# An antibody Fv against an actinomycete NAD-dependent DNA ligase

Target, NAD-dependent DNA ligase from Actinomycetes (possibly a single domain): MTEPGGSHSKADAVTEAGEGGGALPLAGMSVVVTGAMSGPLEALTRNEMNELIERAGGKSSSSVSARTSLLVAGEKAGSKRAKAEALGVRIITSEEFATLVGDVR

Starting Fv, with each chain numbered sequentially: VH: QVQLQQSGAELARPGASVKLSCKATGYTFTRGVIQWVKQRPGQGMEWIGAIIPYDGETRYTQKFKGKATLTADKSSSTAFMQLRSLASEDSAVYYCARGLTLSWNSPIDYWGQGTTLTVSS VL: QAVVTQESALTTSPGETVTLTCRSSTGAVTEDNYVNWVQEKPDHLFTGLIGGTDDRVPGVPARFSGSLIGDKAALTITGAQTEDEAIYFCALQFGPTWVFGGGTKLTVL

All structures and effects on binding were computed, and none was tested by experiment.

## The rim and the light-chain loops

Trial 1 paired heavy G26L with light D32T. Heavy G26 had grazed target G18, and light D32 had rested against target L87. The pair rendered the binder far less potent in the prediction. Light T32 still met L87, but heavy L26 found no lasting partner, and the shifted pose lost hydrogen bonds to the backbone of target L24 and A66. Neither mutation could be blamed alone.

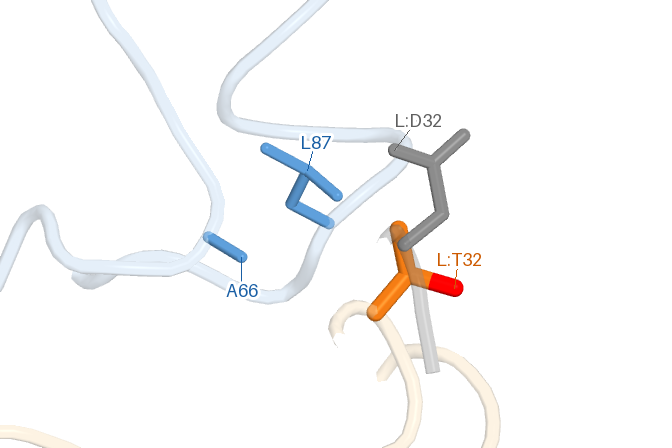
Light D32T near target A66 and L87, with the old side chain gray, the new one orange and target residues blue. Only one of the repeated predictions is pictured each time, with dashes for its possible hydrogen bonds; the discussion ignores those that don't recur across predictions.

Trial 2 combined heavy R98Q and light P58L. Heavy R98 had brushed target A17 and G18, and light P58 target V14 and E16. The predicted grip loosened greatly. No reliable pose emerged, which such faint contacts did not explain; either residue may have supported a loop's shape.

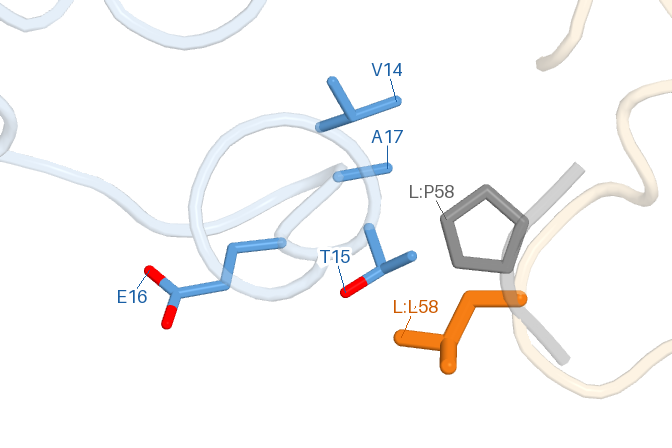
Light P58L, overlaid on the earlier pose, with target V14, T15, E16 and A17.

Trial 3 made light D32I/T53R, where D32 had lain against target L87 and T53 had skimmed target R67. Modelled binding worsened sharply. Light I32 left L87, and light R53 placed a positive charge beside R67, probably an unwelcome neighbor for an arginine held by acidic side chains.

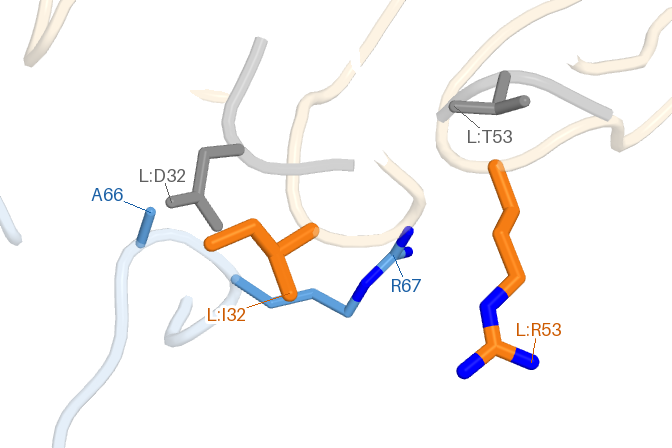
Light D32I/T53R with target A66 and R67, the old binder overlaid on the new pose.

## Contacts with the target's backbone

Trial 4 introduced heavy N105S and light Y34D. Heavy N105 had hydrogen-bonded to the backbone of target A66 and T68, while light Y34 had packed against target A66 and R67. The predicted result was a large setback, with no dependable pose. Serine may have been too short to bridge the backbone, and aspartate lacked the ring's packing surface.

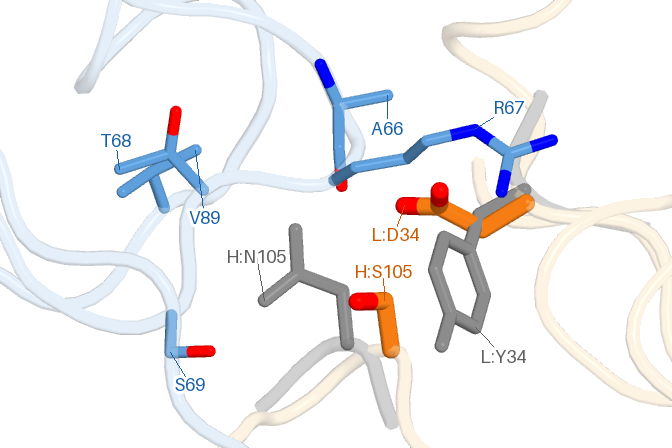
Heavy N105S and light Y34D, overlaid on the earlier pose, with target residues A66 to S69.

Trial 5 joined heavy R59K to light P96L. Heavy R59 had packed on target G88 and hydrogen-bonded to its backbone; light P96 had only grazed it. With both in place, predicted binding was much weaker than for the running best, and the pose was uncertain. Lysine kept the charge but perhaps could not reproduce arginine's flat hydrogen-bonding group.

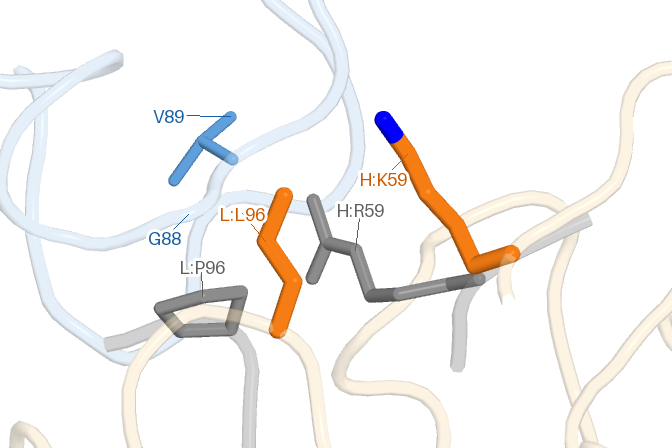
Heavy R59K and light P96L near target G88 and V89.

## The heavy-chain loops and the nonpolar surface

Trial 6 made heavy R31L/S103A. Heavy R31 had hydrogen-bonded to the backbone of target A23 and L24, and heavy S103 had sat against target S69. The mutations rendered the binder more potent in the model, and the variant became the running best. Heavy L31 packed on target A23 and P25, while A103 kept the S69 contact. As the pose shifted, heavy T101 reached target G28 and heavy L102 reached target L100. Better nonpolar packing plausibly outweighed the lost hydrogen bonds.

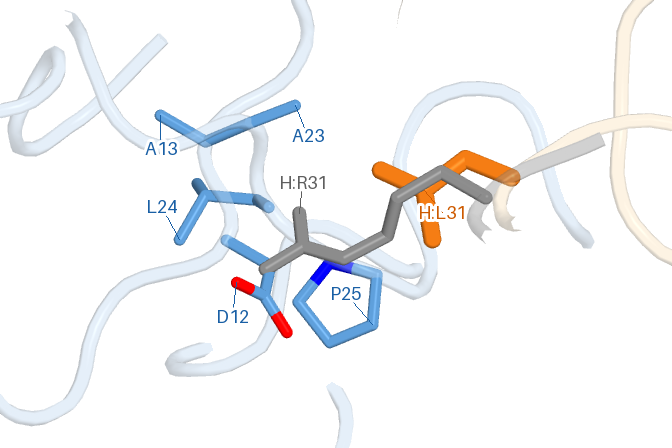
Heavy R31L with target A23, L24 and P25.

Trial 7 tested heavy I52V/Y54N. Heavy I52 had packed on target R90; Y54 had packed on target L100 and now also hydrogen-bonded to the backbone of target T99. The computed grip loosened. Valine still met R90, but asparagine lost the hydrogen bond and scarcely reached L100, suggesting that tyrosine's length mattered.

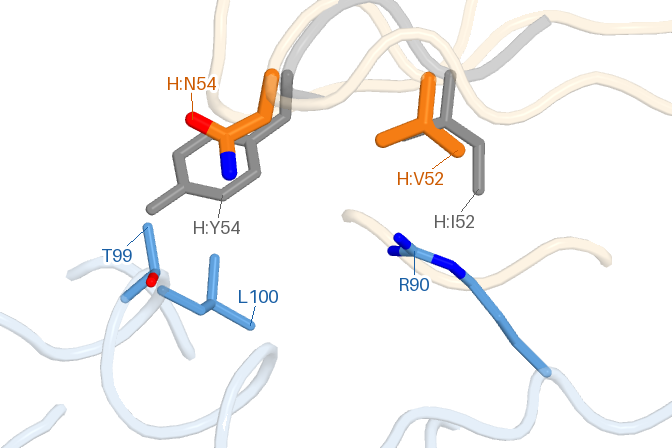
Heavy I52V/Y54N with target R90, T99 and L100.

Trial 8 coupled heavy Y54T, at that same tyrosine, with light G52D, where glycine's backbone had hydrogen-bonded to target R67. Predicted binding fell steeply. Light D52 kept that bond but added no salt bridge, and heavy T54 made no steady contact. The pose moved, parting heavy L102 from target L100 and heavy N105 from target A66, so the damage probably spread beyond the mutated sites.

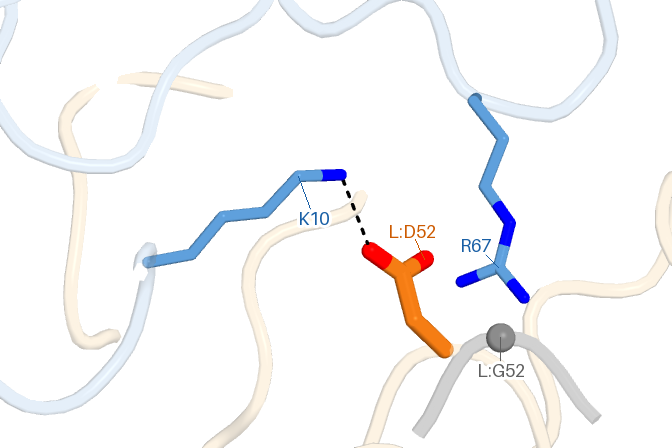
Light G52D with target K10 and R67.

Trial 9 brought in heavy L102W and light E31Y. Heavy L102 had packed on target M29 and L100, with a backbone hydrogen bond to target R90; light E31 had formed a salt bridge with target R67. The model indicated a major setback. Tryptophan touched more of the target, including L70 and the P25 backbone, but the R90 backbone bond disappeared, and light Y31 merely leaned on R67. The extra surface apparently could not repay the lost polar contacts.

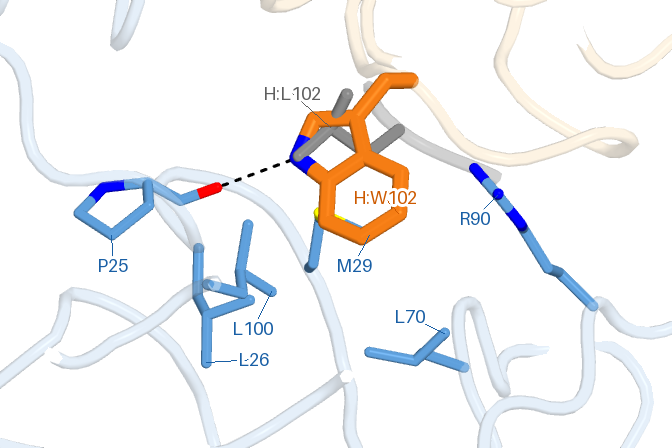
Heavy L102W among target P25, M29, L70, R90 and L100.

Trial 10 made heavy L102T/A103S, replacing that leucine and restoring the serine beside target S69. With these in place, modelled binding was weaker than for the running best. Heavy T102 kept the backbone bond to target R90 and added another hydrogen bond, but no longer packed on target M29 or L100. Since S103 still met S69, lost nonpolar contact was the likelier cause.

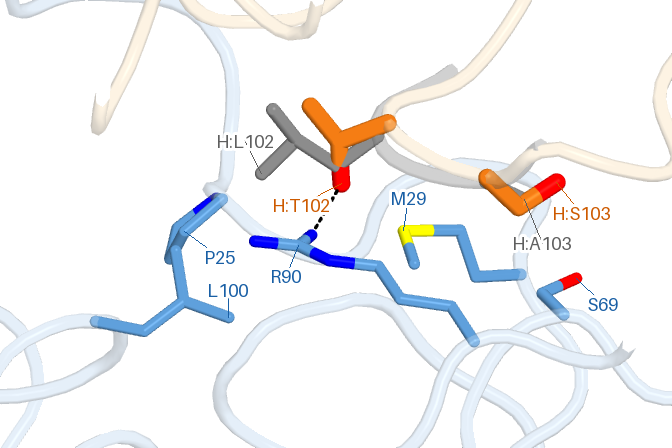
Heavy L102T/A103S with target M29, S69, R90 and L100.

Trial 11 paired heavy Y54S with light Y34F. The heavy tyrosine had engaged target T99 and L100, whereas the light one by now only brushed target A66 and R67. The pair left the binder less potent by prediction. Light F34 still grazed A66, but heavy S54 held nothing consistently, again pointing to a need for reach at heavy 54.

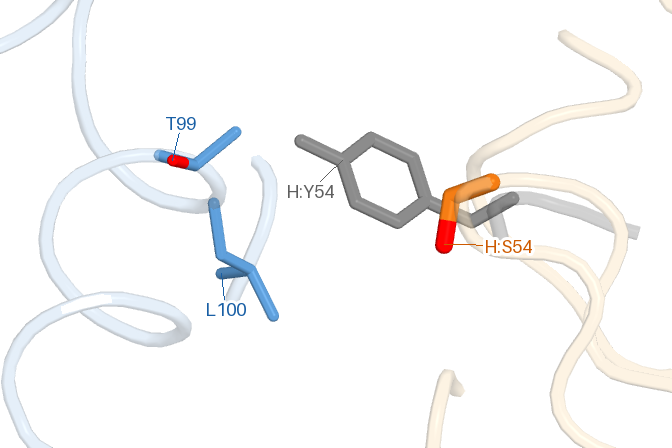
Heavy Y54S with target T99 and L100.

## Around target R90 and R67

Trial 12 made heavy I52D/L102F. Both original residues had contacted target R90, and heavy L102 had also covered target M29 and L100. The predicted grip loosened severely. Heavy D52 gained a salt bridge to R90 and F102 added target L70, yet the pose shifted, pulling heavy L31 off target A23 and P25 and heavy Y54 off target L100. Local gains seemed to come at the expense of the overall fit.

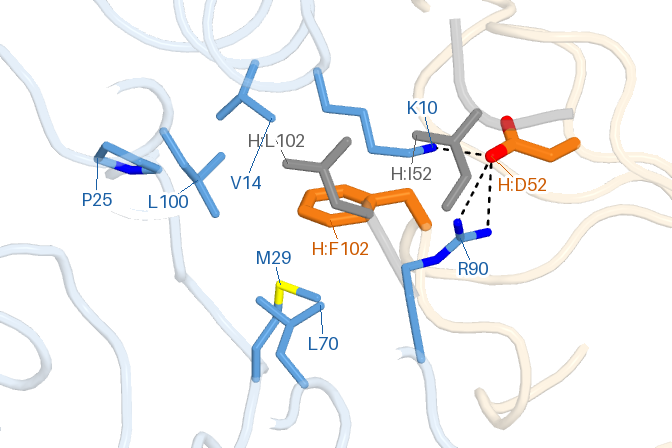
Heavy I52D/L102F with target M29, L70, R90 and L100.

Trial 13 combined heavy I52V, at the isoleucine against target R90, with light G52F, at the glycine bonded to target R67. Computed binding worsened greatly, and no credible pose was found. Valine had been compatible with a pose in trial 7, so suspicion fell on the bulky phenylalanine.

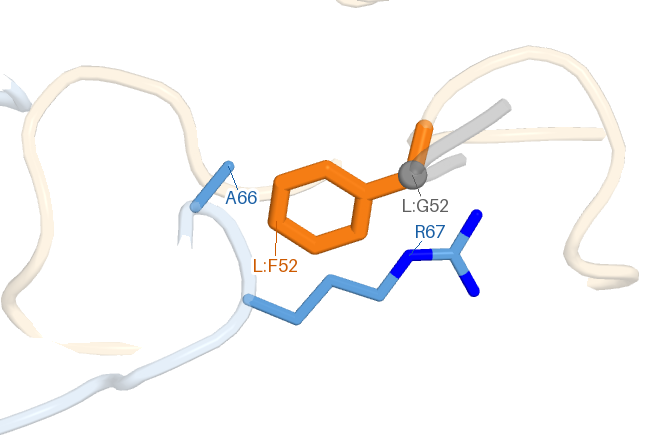
Light G52F with target A66 and R67.

Trial 14 put heavy I52D together with light D32M, changing residues that had packed on target R90 and L87, respectively. The prediction was a large setback, without a trustworthy pose. Both mutations were at positions where changes had accompanied earlier losses, and their effects could not be separated.

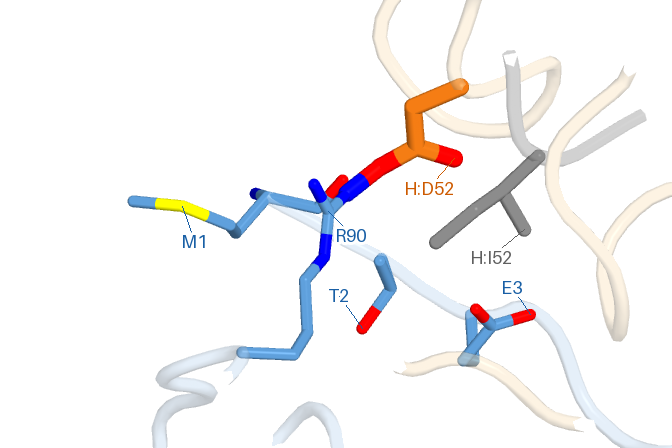
Heavy I52D with target M1, T2, E3 and R90.

Trial 15 introduced heavy L102P and light P96K. Heavy L102 had contacted target M29, R90 and L100, and light P96 had skimmed target G88. With both in place, predicted binding was stronger than for the running best, which this variant replaced. Heavy P102 retained the M29 packing and the R90 backbone bond but gave up L100, light K96 hardly touched G88, and heavy E57 lost its salt bridge to R90. The contacts did not explain the gain; proline may have stiffened the loop in a useful shape.

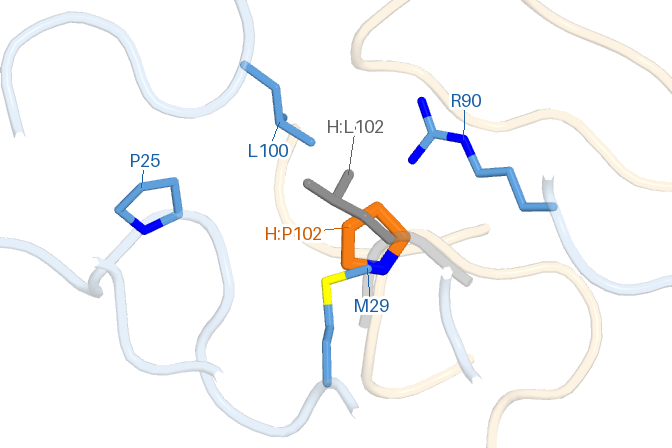
Heavy L102P with target P25, M29, R90 and L100.

## The edges of the footprint

Trial 16 paired heavy R59F with light G95L. Heavy R59 had held the backbone of target G88, and light G95 had lain loosely beside target A86, L87 and G88. The mutations made the binder far less potent in the model. Light L95 packed on A86, but in a different pose, and heavy F59 had no stable partner. A phenyl ring could not supply arginine's hydrogen bond, which probably contributed.

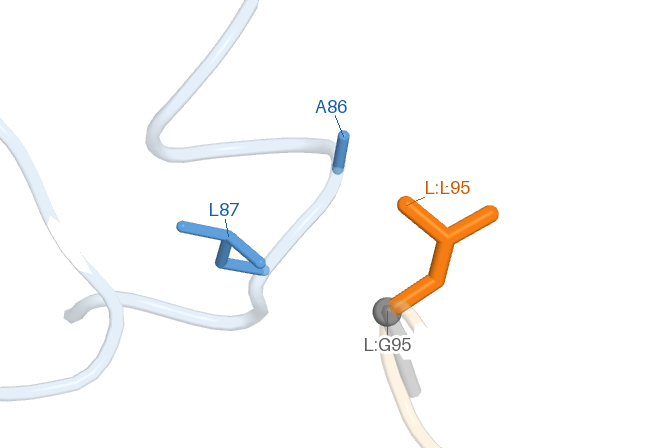
Light G95L with target A86 and L87, the old binder overlaid on the new pose.

Trial 17 joined heavy E57F to light G52Y. Heavy E57 by now only grazed target R90, while light G52 still bonded to target R67. The modelled grip loosened greatly. Light Y52 kept that bond and packed on R67, but heavy F57 found no steady contact. Heavy N105 and light Q93 lost their hydrogen bonds to target A66 and L87, perhaps because the added bulk displaced the binder.

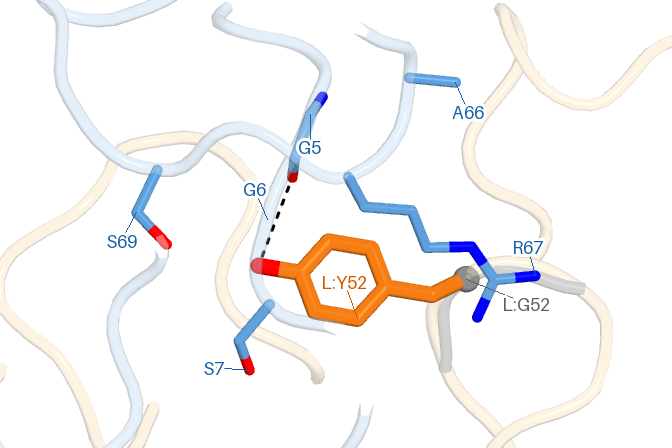
Light G52Y with target A66, R67 and S69, the old binder overlaid on the new pose.

## What the target favored

The best design came from trial 15 and carried heavy R31L/L102P/S103A and light P96K. Its modelled interface was confident, and its predicted binding was far better than at the start.

Its sequence was: VH: QVQLQQSGAELARPGASVKLSCKATGYTFTLGVIQWVKQRPGQGMEWIGAIIPYDGETRYTQKFKGKATLTADKSSSTAFMQLRSLASEDSAVYYCARGLTPAWNSPIDYWGQGTTLTVSS VL: QAVVTQESALTTSPGETVTLTCRSSTGAVTEDNYVNWVQEKPDHLFTGLIGGTDDRVPGVPARFSGSLIGDKAALTITGAQTEDEAIYFCALQFGKTWVFGGGTKLTVL

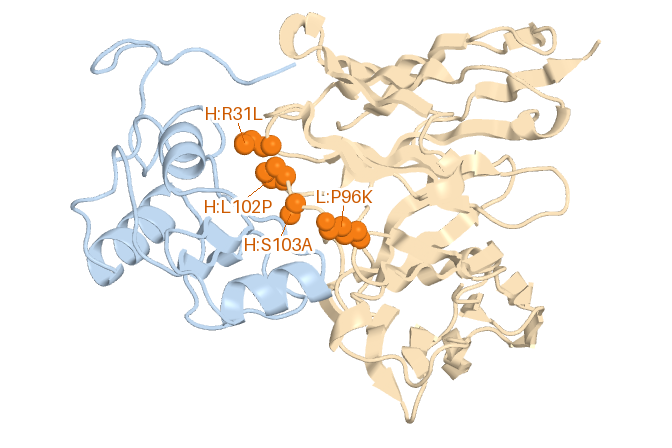
The final complex, with the target pale blue, the binder pale orange and side chains that differ from the start as orange spheres.

The predictions favored a binder that held both target arginines. R67 took acidic side chains at light E31, D54 and D55, with glycine at light 52. R90 took a salt bridge from heavy D55, packing from heavy I52 and W104, and a backbone bond from heavy 102. Long or amide-bearing polar side chains secured the target's backbone: heavy N105 at A66 and T68, heavy R59 at G88, and light Q93 at L87.

Elsewhere, the models favored leucine at heavy 31 against target A23 and P25, a compact nonpolar residue at heavy 102 against target M29, a small one at heavy 103, and tyrosine at heavy 54 reaching target T99 and L100.

They disfavored variants with short residues at heavy 54, aromatics at heavy 102, aspartate at heavy 52, an added positive charge beside target R67, or replacements for heavy R59, light D32 or light G52. Because every trial changed two residues, these preferences remained inferences, but new contacts repeatedly failed to compensate for disturbing the existing fit.